Interviewer: The target is a winged helix-turn-helix transcriptional regulator from an unclassified Sphingobium.

Its sequence is: MRQVLFGVLSVVSANPGINQANVGRVLGIARPNMVALVTELTGHGWVERHADNVDRRAFALNLTAAGEQALTRALDLIKEHEEHMLRGLNASDRRTLIKLLARIETRADGT

The starting nanobody is: EVQLVESGGGLVQAGGSLRLSCAASGRTSKNSKVGWFRQAPGKERTFVARIIWNGGSVYYADSVKGRFTISRDNAKNTVYLQMNSLKPEDTAIYYCAAFAQIGVAILLRYWGQGTQVTVSS

Structure prediction before any mutation:
Amino acid sequence: MRQVLFGVLSVVSANPGINQANVGRVLGIARPNMVALVTELTGHGWVERHADNVDRRAFALNLTAAGEQALTRALDLIKEHEEHMLRGLNASDRRTLIKLLARIETRADGT
Amino acid sequence: EVQLVESGGGLVQAGGSLRLSCAASGRTSKNSKVGWFRQAPGKERTFVARIIWNGGSVYYADSVKGRFTISRDNAKNTVYLQMNSLKPEDTAIYYCAAFAQIGVAILLRYWGQGTQVTVSS
């Protein structure tokens, strides 16, 4: 799975019903590229789209059951890679790293 | 930092019911969604159901739709999976998973240790 597809699945997973334009804004992806990505994701059967009730020209996005499985498999592969990369860190060190990363992301959202 | 504890598994006859619980604890107070997955021996873990914490939106795999119901109790920080009309093919270890969105692009996923469900014919 390409990183950009994983990014789209992750955002949609956490925000069912998010419209396609907002996914593009959040990820910094231009509209033509978003159209292509969503077409690819629906072609895999991972994402379904519905007409947005507020803006009929927009599509609301949800993960299908297959999309939920694909996301989980990708997260498992990422965890395997992280376990290899982090093999010198104990559980306490890894929890500290996660906390620090979360604080960095929170500041980026707030600025 | 989210810890998940599943309970409620066991042995039941086909057609029977079980209710699974997933209690969440830890420093992160807000999960974006909680899901149930299951894994039969020698197979990969497969999606069962999920519930979105804000608004309570639910979604089910086709194989369980109409038989299983996912719900939550905000006061107890617990998610339930009510399983009715159980079939032998529902036999698996059931895992709950919590998904926490951190910022724009970070999705953290936490697993529980699993609870065994065995449905005898």

Designer: All structures and binding outcomes here are computed, not measured.

Interviewer: Numbering each chain sequentially, the first round changes the binder's N to T at position 31, in CDR1. What happens?

Designer: It comes out about level in the prediction, so the starting design remains our template, the best so far. Neither side chain has a steady hold on the target, though binder Q101 loses its packing against target A14.

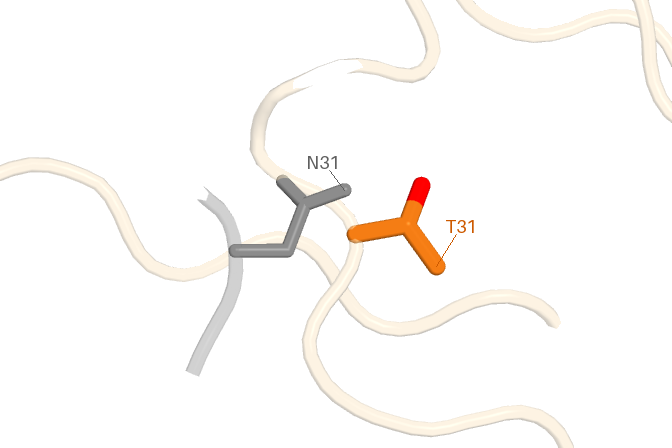
N to T at position 31, with the old side chain gray, the new one orange and no target residue (blue in other close-ups) near enough to draw. The close-ups each come from a single predicted structure, whose polar contacts are dashed; the text follows the consensus of the predictions, so the two can differ.

Interviewer: What about S to D at position 32, also in CDR1?

Designer: It is predicted to bind far worse. The serine rests against target A14, while the variant has no reliable placement. A charged group may be hard to accommodate beside alanine's methyl.

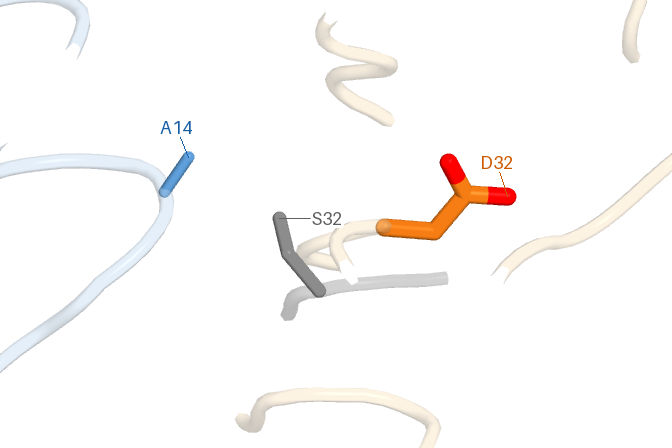
S to D at position 32, with target A14.

Interviewer: And S to I at position 32, with G to T at position 103 and L to F at position 108 in CDR3?

Designer: That comes out far behind in the prediction. In the template, S32 meets target A14, while G103 and L108 graze target E105 and I98, respectively. All the replacements add bulk, so crowding is plausible, but without a trustworthy pose or separate changes, none can take the blame.

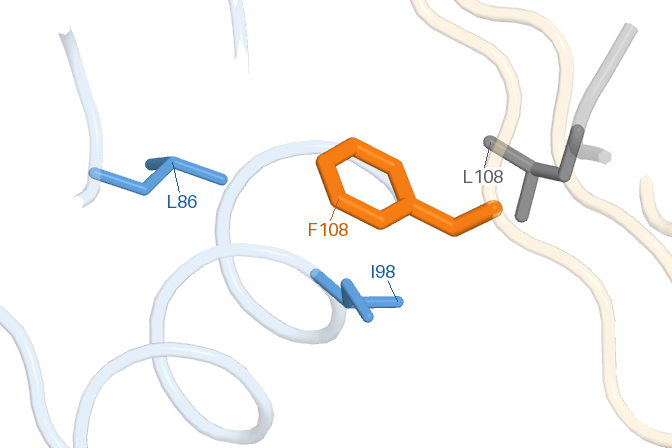
L to F at position 108, with target L86 and I98.

Interviewer: How does K to Y at position 33, in CDR1, fare?

Designer: It is predicted to destabilize the complex greatly. The lysine hydrogen-bonds to target S13 and forms a salt bridge with target E68. Tyrosine cannot supply that charge, a likely cost, though the variant's pose is too uncertain to read.

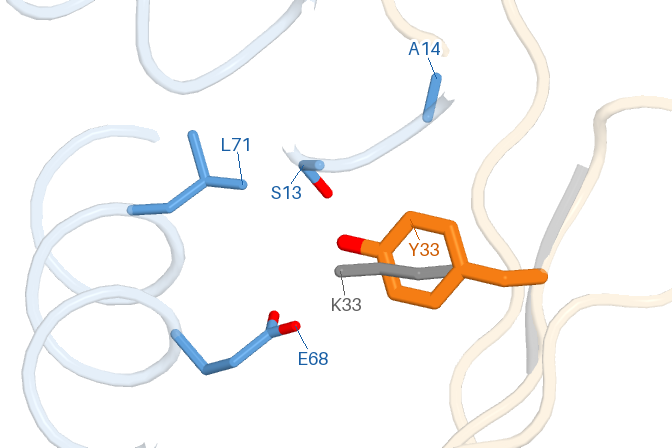
K to Y at position 33, laid onto the earlier pose, with target S13, A14, E68 and L71.

Interviewer: This round combines S to V at position 32 with two CDR3 changes, I to H at position 106 and R to V at position 109. What follows?

Designer: The design is predicted to bind much worse, and no convincing arrangement emerges. In the template, S32 lies against target A14 and I106 against target E105, while R109 packs against target L75 and pairs with target D76. Losing that salt bridge could matter, but so could the other changes.

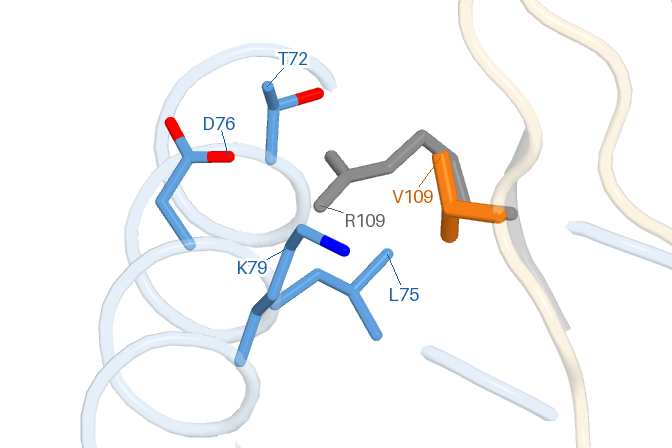
R to V at position 109, laid onto the earlier pose, with target T72, L75, D76 and K79.

Interviewer: What of Y to S at position 59 in CDR2, plus G to R at position 103 and V to G at position 104 in CDR3?

Designer: It falls far behind in the prediction, leaving the starting design as the template. Binder Y59 packs against target T64, and binder V104 against target V26. Shrinking both may remove useful surface, and arginine may not fit where glycine sits, but there is no dependable pose to check.

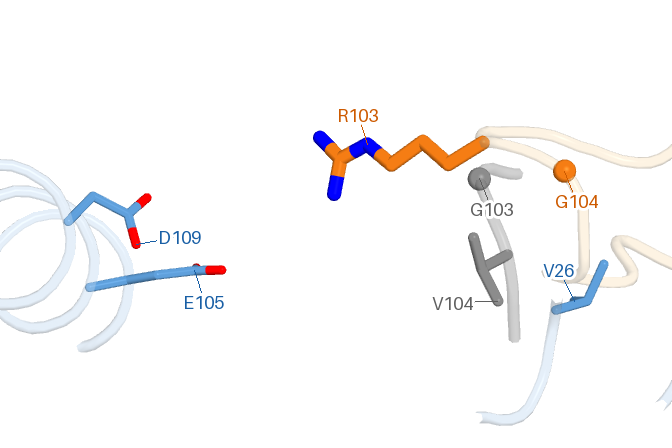
G to R at position 103 and V to G at position 104, with target V26, E105 and D109.

Interviewer: And Y to L at position 59 alone?

Designer: That is predicted to bind better and becomes the template. Leucine keeps the contact with target T64, while framework F47 loses its packing against target Q69. Perhaps a compact hydrophobic side chain suits threonine's methyl better than a ring does, but the contacts don't establish why.

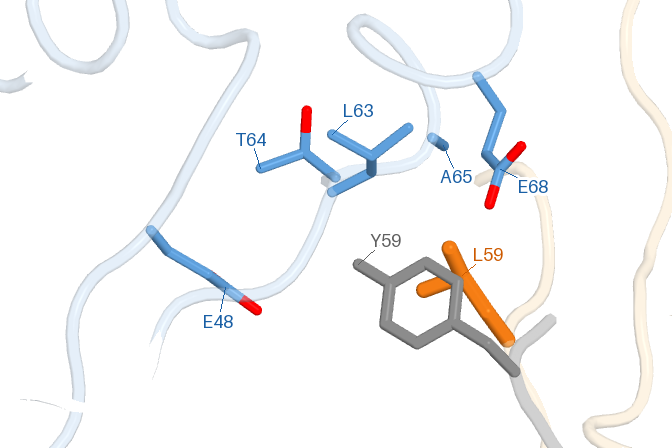
Y to L at position 59, with target E48, L63, T64, A65 and E68.

Interviewer: What does K to Y at position 33 do on this template?

Designer: It comes out behind in the prediction, so lysine stays. Tyrosine packs against target E68 and hydrogen-bonds to it, but gives up the salt bridge and the bond to target S13. Binder F99 gains contact with target S13, while binder R109 loses its bridge to target D76 and shifts its bond from the backbone of target T72 to the side chain. Both tyrosine rounds suggest that this polar spot prefers a flexible, positive residue.

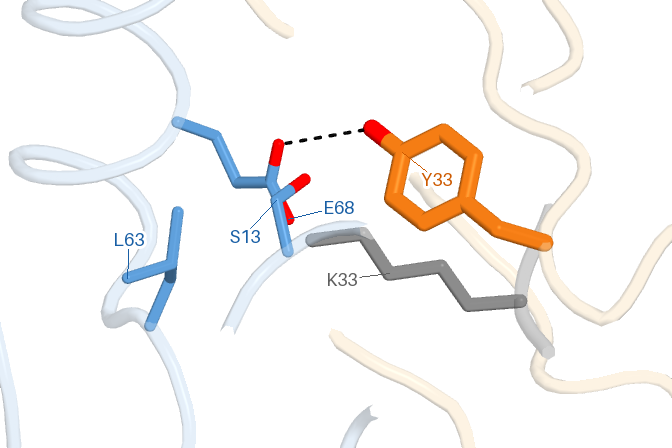
K to Y at position 33, with target S13, L63 and E68.

Interviewer: How about F to I at position 99, in CDR3?

Designer: The change is predicted to destabilize the complex and is dropped. The template's phenylalanine only brushes target T72 and L75, and isoleucine makes no lasting contact at all. The shorter, branched side chain probably lacks the reach.

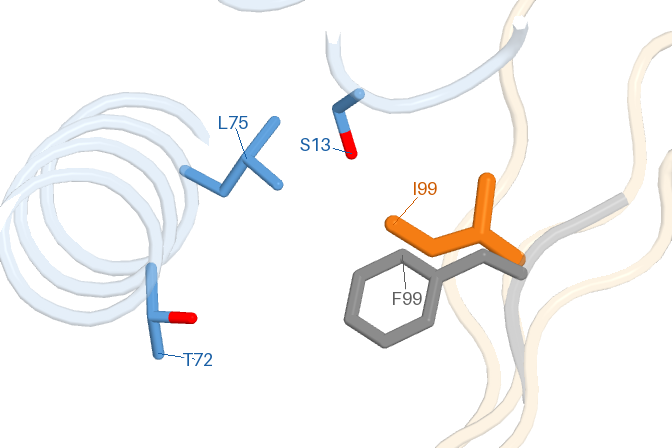
F to I at position 99, with target S13, T72 and L75.

Interviewer: And F to Y at position 99?

Designer: It comes out ahead in the prediction, so Y99 joins L59 in the template. Tyrosine skims target T72 and L75 just as phenylalanine does, leaving the gain unexplained by contacts. It keeps the ring and adds a hydroxyl, which may suit this partly polar helix face.

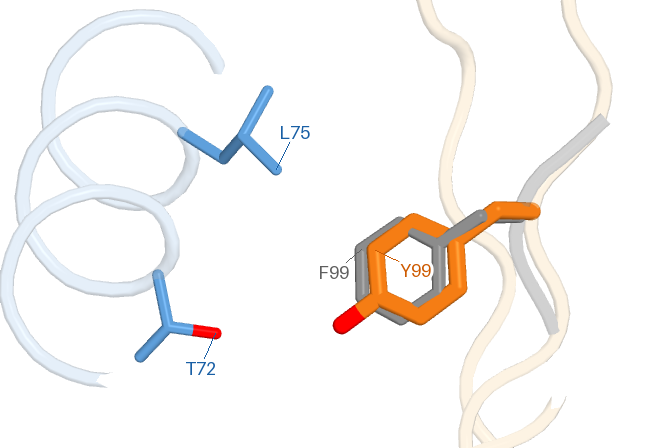
F to Y at position 99, with the old binder laid onto the new pose and target T72 and L75.

Interviewer: What happens with R to L at position 109?

Designer: It is predicted to bind worse, and arginine stays. Leucine packs against target T72, L75 and D76, with a backbone hydrogen bond to target K79, but the salt bridge to D76 and the bond to T72's backbone disappear. Binder L107 gains contact with target L75 and binder W111 bonds to target D76, while binder L59 leaves target T64. The added contacts apparently don't repay the loss of charge beside an acidic residue.

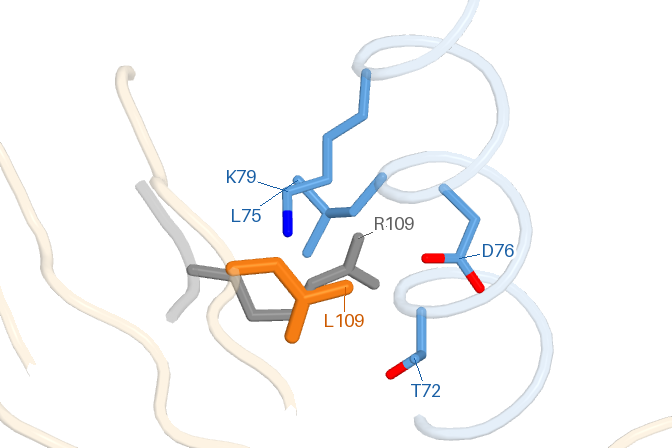
R to L at position 109, with target T72, L75, D76 and K79.

Interviewer: And Q to R at position 101, in CDR3?

Designer: Predicted binding is essentially unchanged, so the template keeps glutamine. Arginine preserves the packing against target A14 and adds a hydrogen bond to target N15. That bond may merely replace one with water.

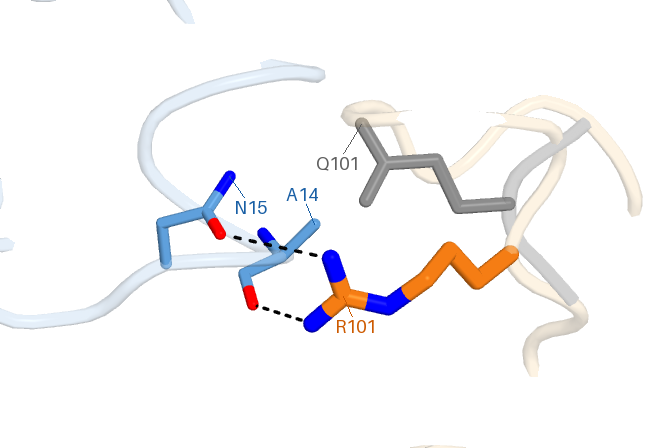
Q to R at position 101, with target A14 and N15.

Interviewer: Suppose I to Q at position 52, in CDR2, comes with Q to R at position 101 and R to L at position 109?

Designer: The combination comes out behind in the prediction and is set aside. Binder Q52 still lies against target P16, and R101 bonds to target N15 and the backbone of target A14. Binder L109 again trades the salt bridge for packing. That change is unfavorable alone, making it a reasonable suspect, though glutamine's effect is unknown.

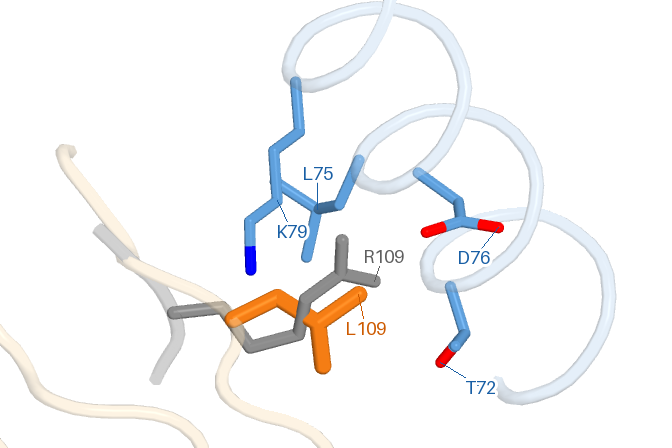
R to L at position 109, with target T72, L75, D76 and K79.

Interviewer: What about I to P at position 52?

Designer: It is predicted to destabilize the complex, so isoleucine remains. Packing against target P16 dwindles to a glancing touch. Proline reaches less far and constrains the backbone, and either could be responsible.

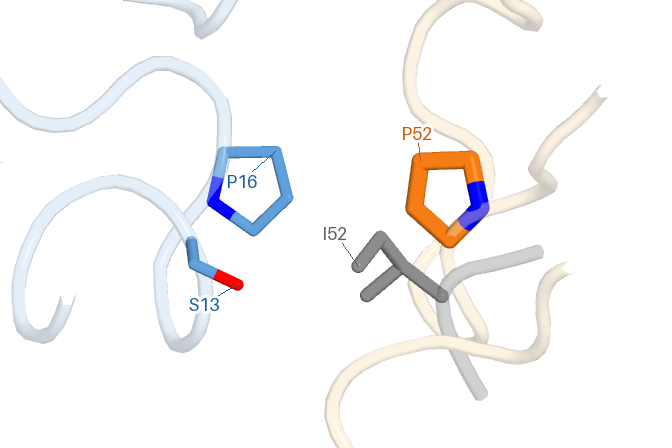
I to P at position 52, with target S13 and P16.

Interviewer: How does Y to L at position 110, in CDR3, turn out?

Designer: This variant is predicted to bind worse and is not kept. Neither residue holds a steady target contact, yet binder R109 loses its salt bridge with target D76, while binder K33 and Y99 gain packing against target S13. The tyrosine may help indirectly by positioning the loop.

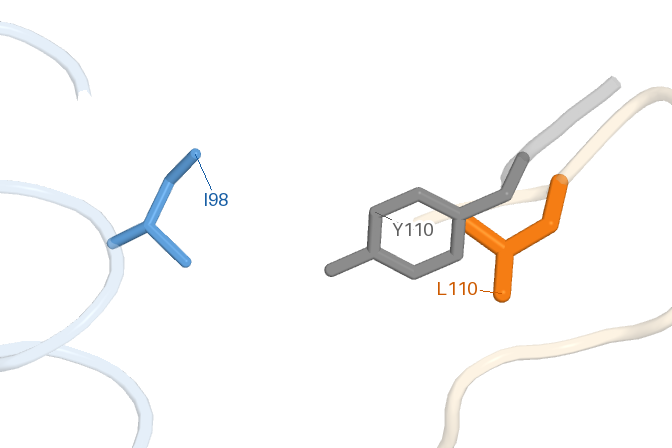
Y to L at position 110, with target I98.

Interviewer: And Q to R at position 101, G to D at position 103 and L to E at position 107, all in CDR3?

Designer: Together they are predicted to stabilize the complex, and they enter the template. The pose shifts. Binder R101 keeps its packing against target A14 and bonds to that residue's backbone and to target N15. Binder D103 grazes target A14, where glycine has no steady contact. Binder E107 exchanges leucine's contact with target S10 for packing against target S13 and A14, plus a hydrogen bond to S13.

Elsewhere, framework R45 takes over the salt bridge to target D76 from binder R109, binder F47 packs against target Q69 again, and binder K33 bonds to the backbone of target S13. Polar side chains seem to suit the hydrogen-bonding groups at this helix end. No single change gets the credit, and R101 alone makes little difference.

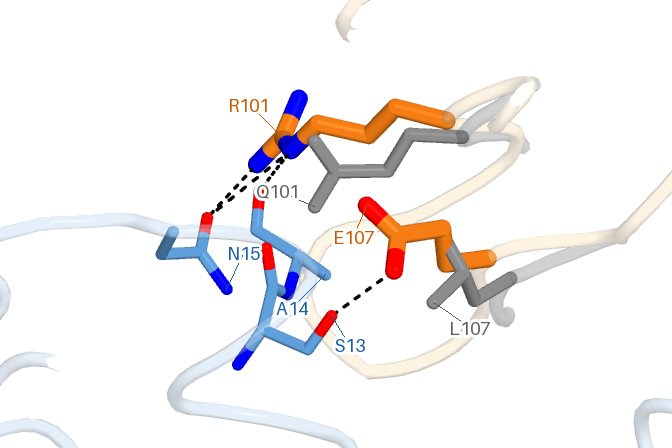
L to E at position 107 and Q to R at position 101, with the old binder laid onto the new pose and target S13, A14 and N15.

Interviewer: Which design is best overall?

Designer: That last one, carrying L59, Y99, R101, D103 and E107. It is predicted to bind far better than the start, with moderate confidence in the modelled interface.

Its sequence is: EVQLVESGGGLVQAGGSLRLSCAASGRTSKNSKVGWFRQAPGKERTFVARIIWNGGSVLYADSVKGRFTISRDNAKNTVYLQMNSLKPEDTAIYYCAAYARIDVAIELRYWGQGTQVTVSS

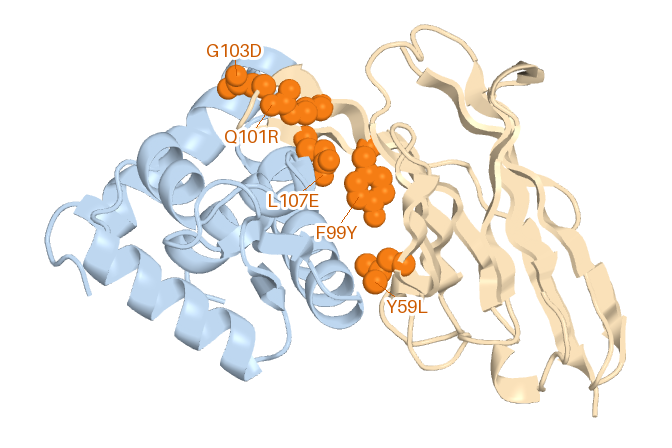
The whole final complex, with the target pale blue, the binder pale orange and side chains that differ from the start as orange spheres.

Interviewer: So what does this target want from a binder?

Designer: The predictions favor hydrogen-bonding partners for target S13, A14 and N15, supplied by binder K33, R101 and E107 and the backbone of V104. They also favor positive charge facing the acidic helix residues. In the final pose, binder R50 and R109 pair with target E68, and binder R45 with target D76. Tyrosine does best of the residues tried at binder position 99, and in that pose it also bonds to target E68.

Hydrophobic packing surrounds these contacts, with binder I52 against target P16, L59 against target T64 and A65, and V104 against target V26. Framework F47 covers target A65, E68 and Q69, while framework F37 and W111 meet target T72, though no round tests them.

On the binder, the predictions argue against aspartate at 32, tyrosine at 33, proline at 52, isoleucine at 99 and leucine at 109. They also favor keeping Y110, even though it has no steady contact with the target.